Designing an antibody Fv against a phage gp6-like head-tail connector protein

The target is a phage gp6-like head-tail connector protein: MAQYVTLEELKQHLNVDFDTDDTYISGLIEPVQLVIESYLNAPLDTFVKDNKIDARIWHAVRILVANYYANREEVTFATPNIIPGHVMLLLQPLKRYT

The starting antibody Fv is: VH: EVQLVESGGGLVQPGGSLRLSCAASGFTLRDSDMNWVRQAPGKGLEWVGQIKSIFDGGTTHYAESVKGRFTISRDDSKNSLYLQMNSLKTEDTAVYYCARLDTFGGYPFDYWGQGTTVTVSS VL: DIVMTQTPLSLSVTPGQPASISCKSSQSVDFFGVFDGLNWVLQKPGQSPQRLIYEASNRDSGVPDRFSGSGSGTDFTLKISRVEAEDVGVYYCMQIKNGSTFGQGTKLEIK

A model of the two together, with the target as the first chain:
Amino acid sequence: MAQYVTLEELKQHLNVDFDTDDTYISGLIEPVQLVIESYLNAPLDTFVKDNKIDARIWHAVRILVANYYANREEVTFATPNIIPGHVMLLLQPLKRYT
Amino acid sequence: EVQLVESGGGLVQPGGSLRLSCAASGFTLRDSDMNWVRQAPGKGLEWVGQIKSIFDGGTTHYAESVKGRFTISRDDSKNSLYLQMNSLKTEDTAVYYCARLDTFGGYPFDYWGQGTTVTVSS
Amino acid sequence: DIVMTQTPLSLSVTPGQPASISCKSSQSVDFFGVFDGLNWVLQKPGQSPQRLIYEASNRDSGVPDRFSGSGSGTDFTLKISRVEAEDVGVYYCMQIKNGSTFGQGTKLEIK
């Protein structure tokens, strides 16, 4: 599965300037993208234009990664299947109903 | 390289009709929100309407000033955008731009055509 | 329809001095608290419009860092820290939340 955000973009978003969590942060990308793909009911490459993913998806990936990263020590159980309501509203126009 | 080329402008009497065309190259037009924007002589930019990308349902939306008189359509096989203008008024006199205005930033640039001039005069 | 109101409508600025343009929208242009659908566009004399700022504060590639955007919701500001001769033209704020409506424009001139 292609990754539509980079580790460096995520570290900047998270305000992380150390490397010890790099494997963990990178490991969140694919699960988060799969949750979004399941909500949209279409492969994410469907939403690529000019070699860039739709910015709504780009923002959603960053927000979900940040939520899991912020809660990693308190929450071992929050599944990527739960999308926050404001993120769901952002993505809703892209959702496919087939 | 993205290009947008408008055509179909000209002189028309009030109450008349014109059809503007916009030929797109360098991208698949149906994948983008496409807009018509006009600029009357000596005035600012005025949004006329848009057709949403296929990802947003391909719906059309219009400024109140043109609603009911103008119709936006596209032909995916020709990668072209159209503006059908009916019941033209003198206040519709402007340069009309076809534009890919990225609804969601992150793309390198918005793209504008060179414009086509519509003059509505008796 | 979301109405965009710019102030001032005209600026005359000595080279090297700062400039500031305000844009107010009749409705919030934010996307669910995630980002603001507000762009700044410059139309130089005799040219097609060019985007400078997207999502209220992000400079497009190639835009000098003397340009900065700020604000959220309904109130936005474009600042030019040091105006140069090449900055002359008409500046528009543009919302992308519902359609793509523009402010009236602010003409920037060098005095």

All structures and binding effects here are model predictions, and experiments might show something different.

Design 1 combines H:I54Q, H:D56V and L:E55Y (H: and L: mark the antibody's heavy and light chains, each numbered sequentially; target residues have no prefix). H:I54 has no steady target contact, H:D56 forms a salt bridge with R56, and L:E55 hydrogen-bonds to H59. Predicted binding is greatly reduced relative to the start, which remains the current lead. No reliable pose emerges, plausibly because two acidic contacts are removed at once.

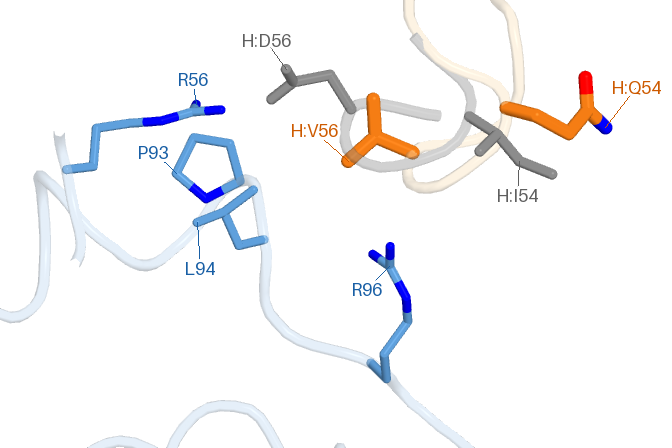
H:D56V and H:I54Q are overlaid on the earlier pose near R56, P93, L94 and R96, with old side chains gray, new ones orange and target residues blue. Dashes in these pictures mark polar contacts in a single prediction; a bond that most other predictions lack is treated as absent in the text.

Design 2 makes one substitution, H:F104S, where the phenylalanine lies against R56. It is predicted to be severely damaging, and the antibody cannot be placed with confidence. Serine is probably too small and polar to replace the ring's broad packing surface.

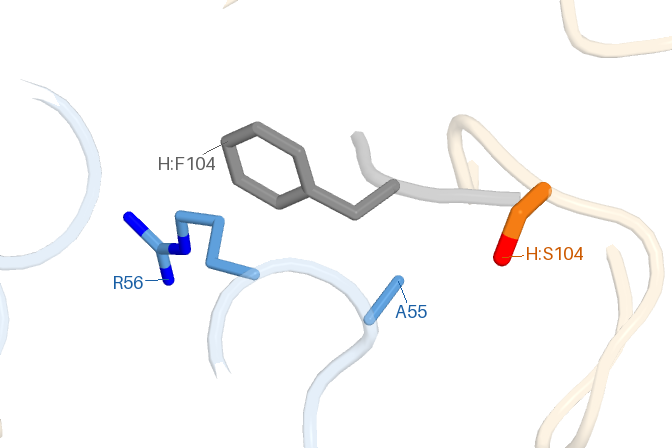
H:F104S is overlaid on the earlier pose beside A55 and R56.

Design 3 introduces H:D56S, H:F104Y and L:E55T. The first two positions contact R56, and the third hydrogen-bonds to H59. The combination is predicted to be strongly deleterious, leaving the pose uncertain. Short hydroxyl side chains may be poor replacements for the acids, although the tyrosine could also be responsible.

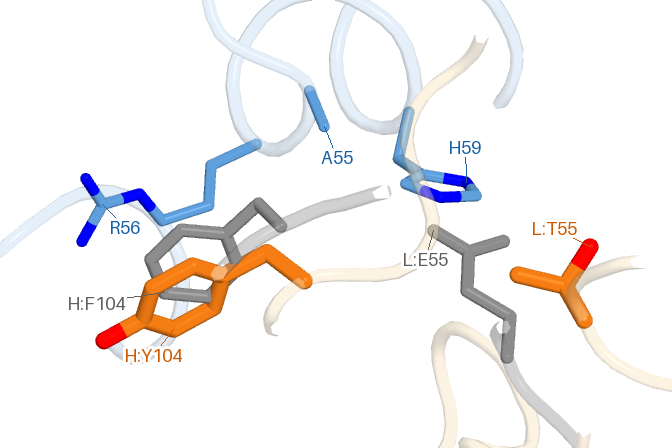
H:F104Y and L:E55T are shown with A55, R56 and H59.

Design 4 carries H:S32N, H:F104W and H:G106A. H:S32 grazes K49, H:F104 rests on R56, and H:G106 brushes K52. Predicted binding is reduced. All three residues grow, so crowding is possible, but there is no dependable pose to confirm it.

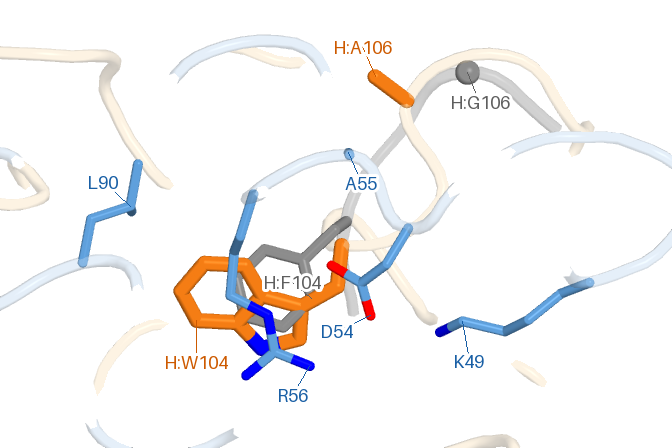
H:F104W and H:G106A appear with K49, D54, A55, R56 and L90.

Design 5 pairs H:F55K with L:G37V. H:F55 sits against T46, F47 and R96, while L:G37 has no regular target partner. The pair is predicted to be highly damaging, with no clear bound arrangement. Lysine might be repelled by R96, or valine might strain the light-chain loop.

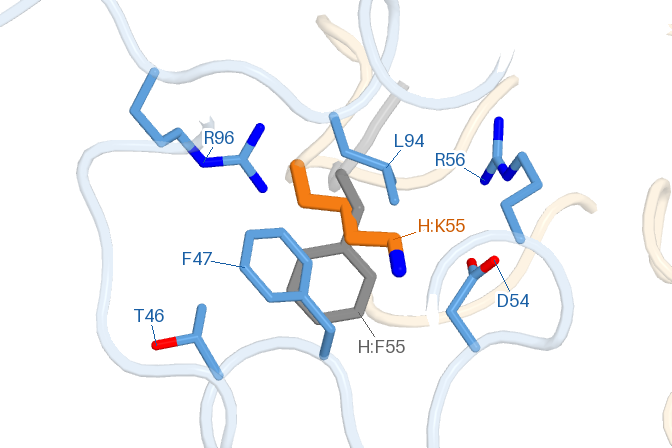
H:F55K is overlaid on the earlier pose near T46, F47, R56 and R96.

Design 6 makes L:F35I, replacing a ring that contacts H59 and L90. Predicted binding is sharply reduced, and the pose is unresolved. Since isoleucine is also hydrophobic, the ring's flat shape or longer reach probably matters.

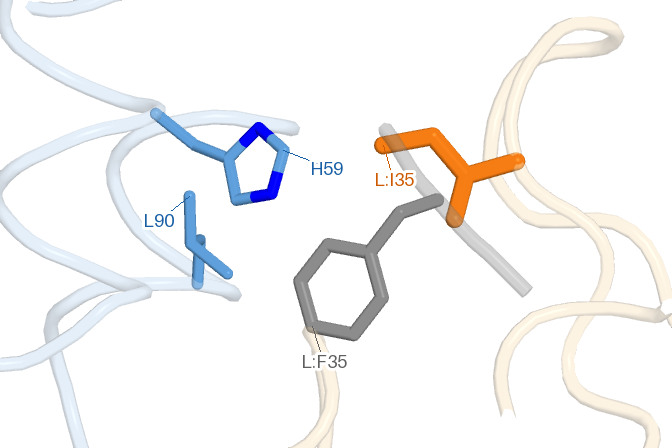
L:F35I is shown beside H59 and L90.

Design 7 combines H:S32Y, H:D56E and L:F32Y. H:S32 grazes K49, H:D56 pairs with R56, and L:F32 lies on H86, L89 and L90. Predicted binding is improved, making this the current lead. H:Y32 packs against K49 and hydrogen-bonds to D50, H:E56 keeps the salt bridge while reaching P93 and L94, and L:Y32 retains the same partners. The longer heavy-chain side chains may explain the gain, but no substitution is tested alone.

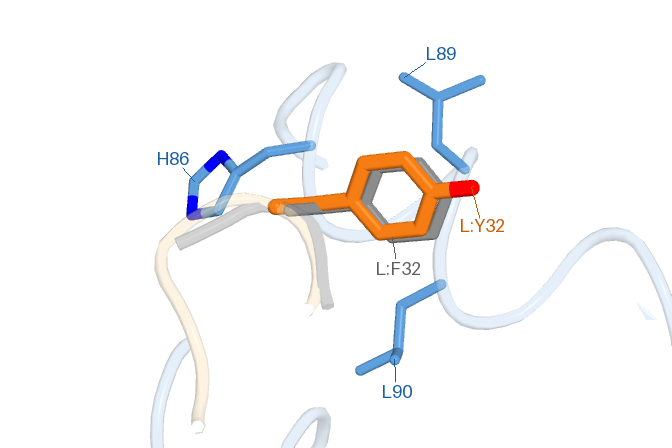
L:F32Y is shown with H86, L89 and L90.

Design 8 applies H:F104Y, adding a hydroxyl to the ring that rests on R56. This is predicted to be strongly deleterious, and no trustworthy pose results. In this version of the antibody, the hydroxyl may lack room or a hydrogen-bonding partner.

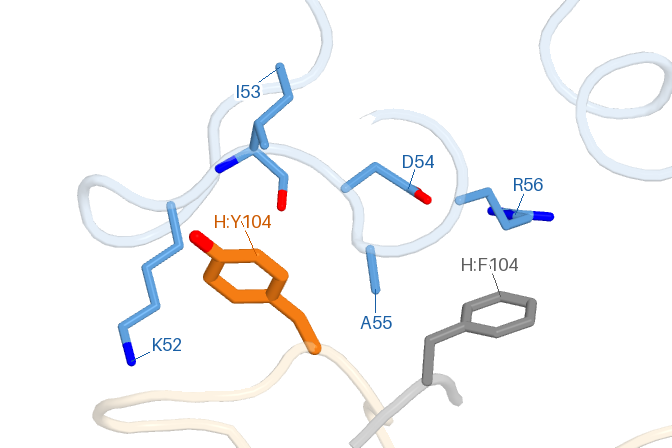
H:F104Y is overlaid on the earlier pose near K52, I53, D54, A55 and R56.

Design 9 introduces H:F55S, H:E56F and L:E55S. H:F55 now contacts T46 and K49, H:E56 bridges to R56 and touches P93 and L94, and L:E55 bonds to H59. Predicted binding is greatly reduced, with no settled pose. As in designs 1 and 3, losing both acids is a likely cause, perhaps compounded by the small serine at H:55.

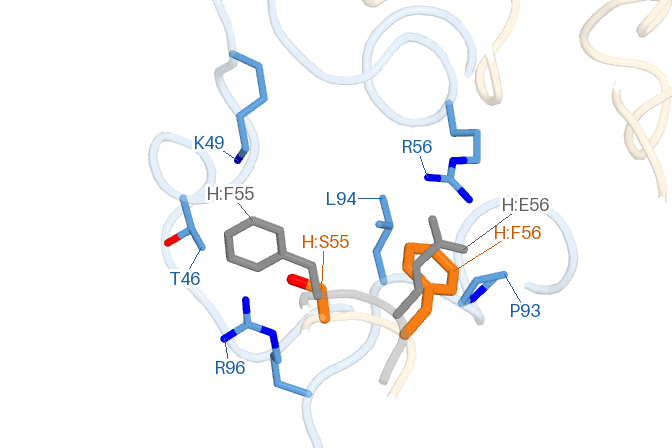
H:F55S and H:E56F are overlaid on the earlier pose near T46, K49, R56, P93 and L94.

Design 10 makes H:F55L, exchanging the ring that lies against T46 and K49. The substitution is predicted to be advantageous and joins the current lead. Leucine only skims T46, P93 and R96, so the contacts do not explain the gain. A smaller hydrophobic residue may let neighboring loops settle more comfortably.

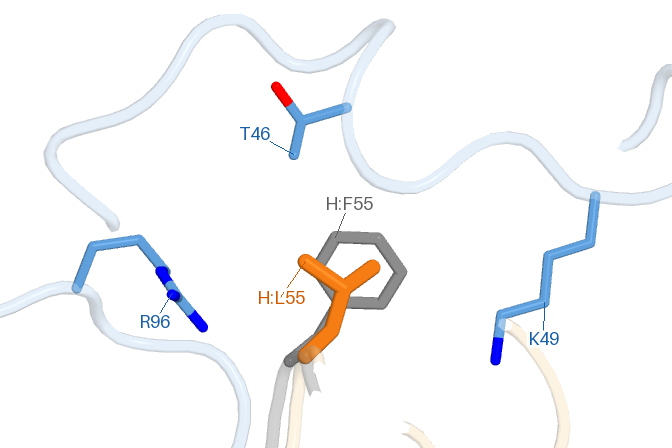
H:F55L appears with T46, K49 and R96.

Design 11 pairs H:L29I with H:D31W. H:L29 has no consistent target contact, while H:D31 makes a backbone hydrogen bond to K49. Predicted binding is much reduced, and the placement becomes unreliable. A bulky tryptophan may suit the lysine's surroundings less than an acid does, or isoleucine may disturb the loop from within.

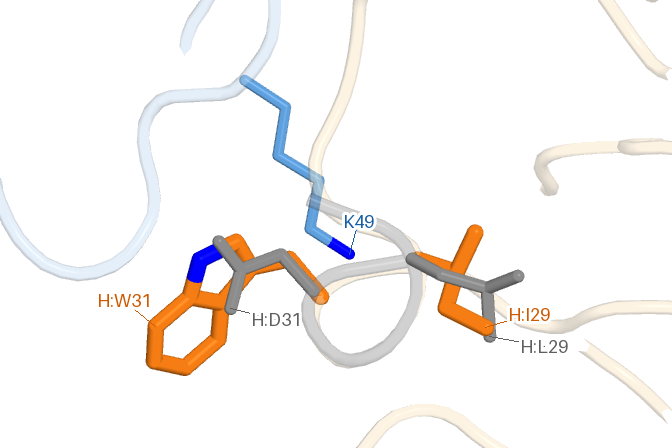
H:D31W and H:L29I are overlaid on the earlier pose near K49.

Design 12 carries H:E56W and H:Y107L. The glutamate forms the salt bridge with R56, and the tyrosine lightly touches K49. Together they are predicted to be severely damaging, yielding no convincing pose. Every design lacking an acid at H:56 has fared badly, which suggests that the bridge matters, though other substitutions always accompany its loss.

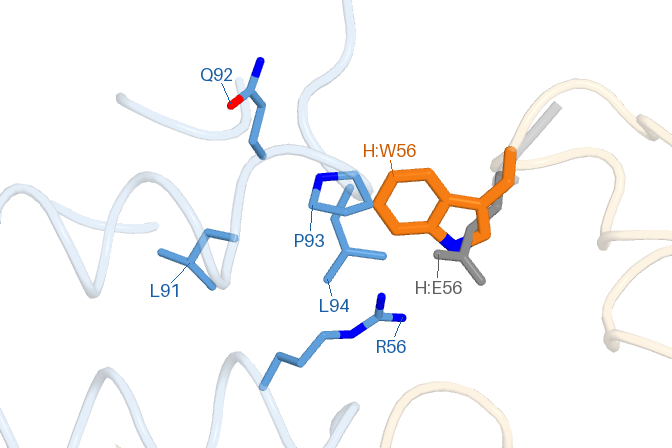
H:E56W is overlaid on the earlier pose near R56, L91, Q92, P93 and L94.

Design 13 combines H:F104Y and H:P108L. H:F104 rests on R56, and H:P108 has no steady target contact. Predicted binding is improved, and both enter the current lead. H:Y104 now lies against F47, V48, K49 and K52, while H:L108 still has no regular partner. H:T103 gains a hydrogen bond to D54 and a backbone-to-backbone bond with A55. H:D31 trades its backbone bond to K49 for a salt bridge, and H:Y32 and H:R100 lose their bonds to D50.

The same tyrosine was deleterious in design 8. Removing the rigid proline may let the loop move the ring to a new site, although H:F55L, acquired in between, could also contribute.

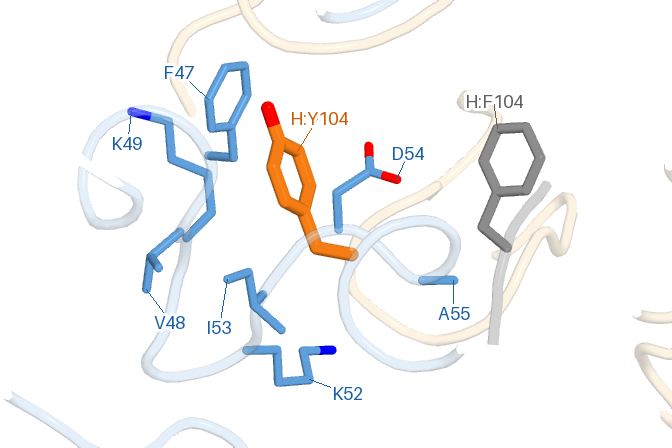
H:F104Y is shown near F47, V48, K49 and K52, with the old binder overlaid on the new pose.

Design 14 introduces H:T103H, L:Y32L and L:F35D. H:T103 bonds to D54 and A55, L:Y32 covers H86, L89 and L90, and L:F35 contacts H59 and L90. The set is predicted to be strongly deleterious. H:H103 keeps only the backbone bond, L:L32 contacts H59 and L90, and L:D35 makes no lasting contact. Nearby, L:V34 loses I63 and L90. Replacing two rings, one with a charged residue, probably weakens packing on this largely hydrophobic patch.

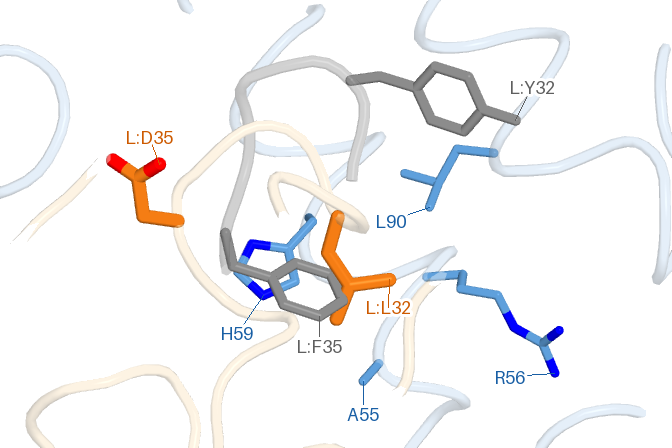
L:Y32L and L:F35D are shown near A55, R56, H59 and L90, with the old binder overlaid on the new pose.

Design 15 pairs H:T103D with H:Y104W. The threonine bonds to D54 and A55, and the tyrosine contacts F47, V48, K49 and K52. Predicted binding is greatly reduced. H:D103 keeps the backbone bond and bridges to K49 but sits close to the like-charged D54, while H:W104 packs only against K52. H:D31 reverts to its backbone bond, and both bonds to D50 return. Charge repulsion and lost packing seem to outweigh those gains.

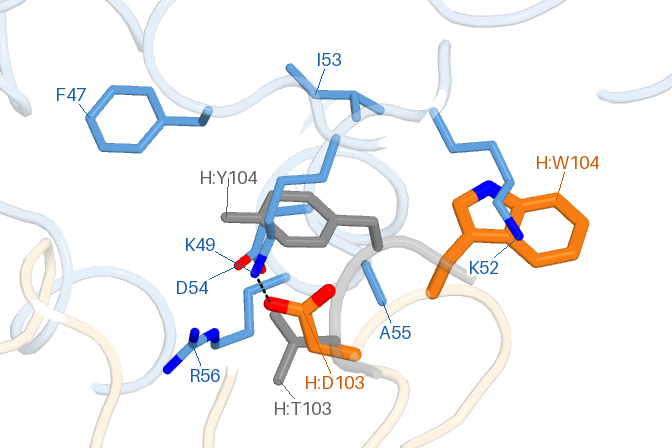
H:Y104W and H:T103D appear with F47, K49, K52, D54 and A55.

Design 16 carries H:D31G, H:L55F and H:T103Y. H:D31 bridges to K49, H:L55 has a backbone hydrogen bond to R96, and H:T103 bonds to D54 and A55. These substitutions are predicted to be highly damaging. H:G31 offers K49 only a backbone bond, H:Y103 merely brushes A55 and R56, and H:Y104 loses F47 and V48. Although H:F55 adds packing on T46 and K49 and H:R100 regains D50, the disruption around H:103 and the lost K49 bridge probably cost more.

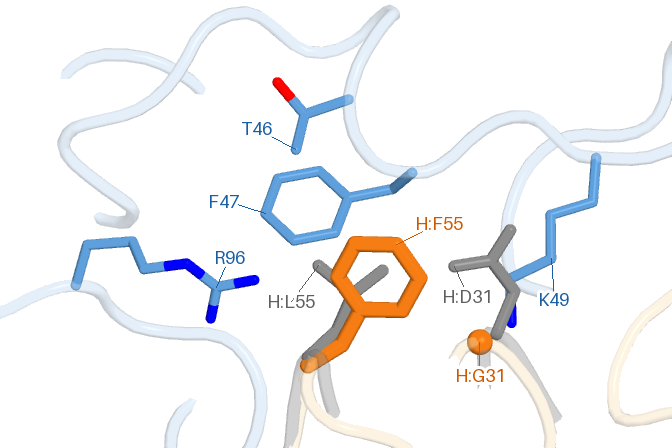
H:L55F and H:D31G are shown with T46, F47, K49 and R96.

Design 17 makes L:V34I, where valine nestles against H59, I63 and L90. Predicted binding is essentially unchanged, so the current lead keeps valine. Isoleucine retains those partners and adds H86 and V87, suggesting room for a slightly larger side chain but little reward for filling it.

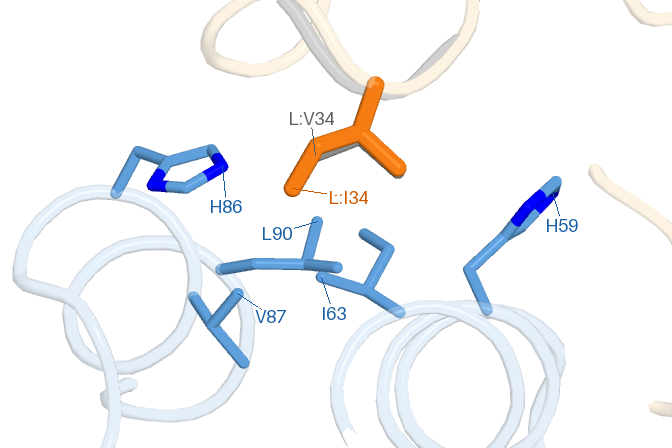
L:V34I is shown among H59, I63, H86, V87 and L90.

Design 18 makes L:F31H, replacing a ring that leans on L90. The substitution is predicted to be roughly neutral and is not carried forward. Histidine only grazes L90, so this contact is probably peripheral.

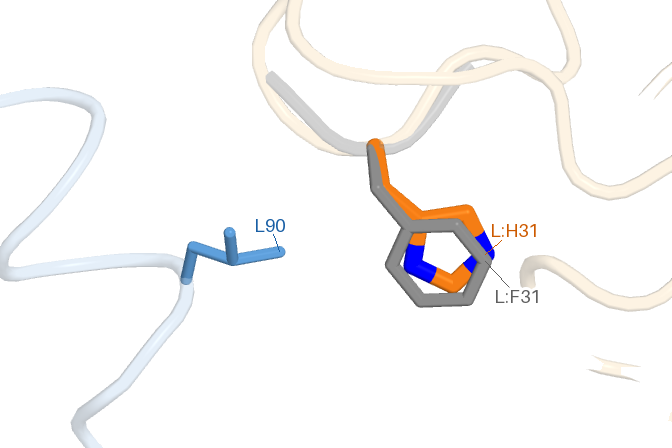
L:F31H is shown beside L90.

The best overall is design 13, whose predicted binding is greatly improved over the start, with a confidently modelled interface. It carries H:S32Y, H:F55L, H:D56E, H:F104Y, H:P108L and L:F32Y.

Its sequence is: VH: EVQLVESGGGLVQPGGSLRLSCAASGFTLRDYDMNWVRQAPGKGLEWVGQIKSILEGGTTHYAESVKGRFTISRDDSKNSLYLQMNSLKTEDTAVYYCARLDTYGGYLFDYWGQGTTVTVSS VL: DIVMTQTPLSLSVTPGQPASISCKSSQSVDFYGVFDGLNWVLQKPGQSPQRLIYEASNRDSGVPDRFSGSGSGTDFTLKISRVEAEDVGVYYCMQIKNGSTFGQGTKLEIK

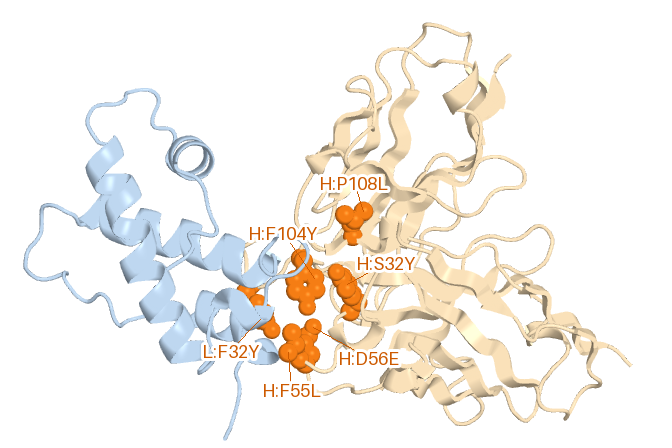
The whole complex shows the target in pale blue, the binder in pale orange and side chains that differ from the start as orange spheres.

The predictions favor a light chain that covers the target's helical patch of H59, I63, H86, L89 and L90. That means aromatic rings at L:32 and especially L:35, valine or isoleucine at L:34, and probably glutamate at L:55 to hydrogen-bond with H59. L:31 accepts either phenylalanine or histidine.

On the heavy chain, they favor acids facing the target's basic residues: H:D31 with K49, H:E56 with R56, and H:D102 with K52. Small, polar H:T103 bonds to D54 and A55, while H:Y107 lies against A55 and R56 and hydrogen-bonds to the latter. Leucine is preferred to phenylalanine at H:55. H:104 appears to need a ring, with tyrosine favored only alongside H:L108 and H:L55, where it reaches F47, V48, K49 and K52.

The predictions argue directly against serine at H:104 and isoleucine at L:35. Less certainly, because these substitutions came in groups, they also discourage removing the acids at H:31, H:56 and L:55, placing lysine or serine at H:55, putting an acid or a bulky ring at H:103, and using tryptophan at H:104.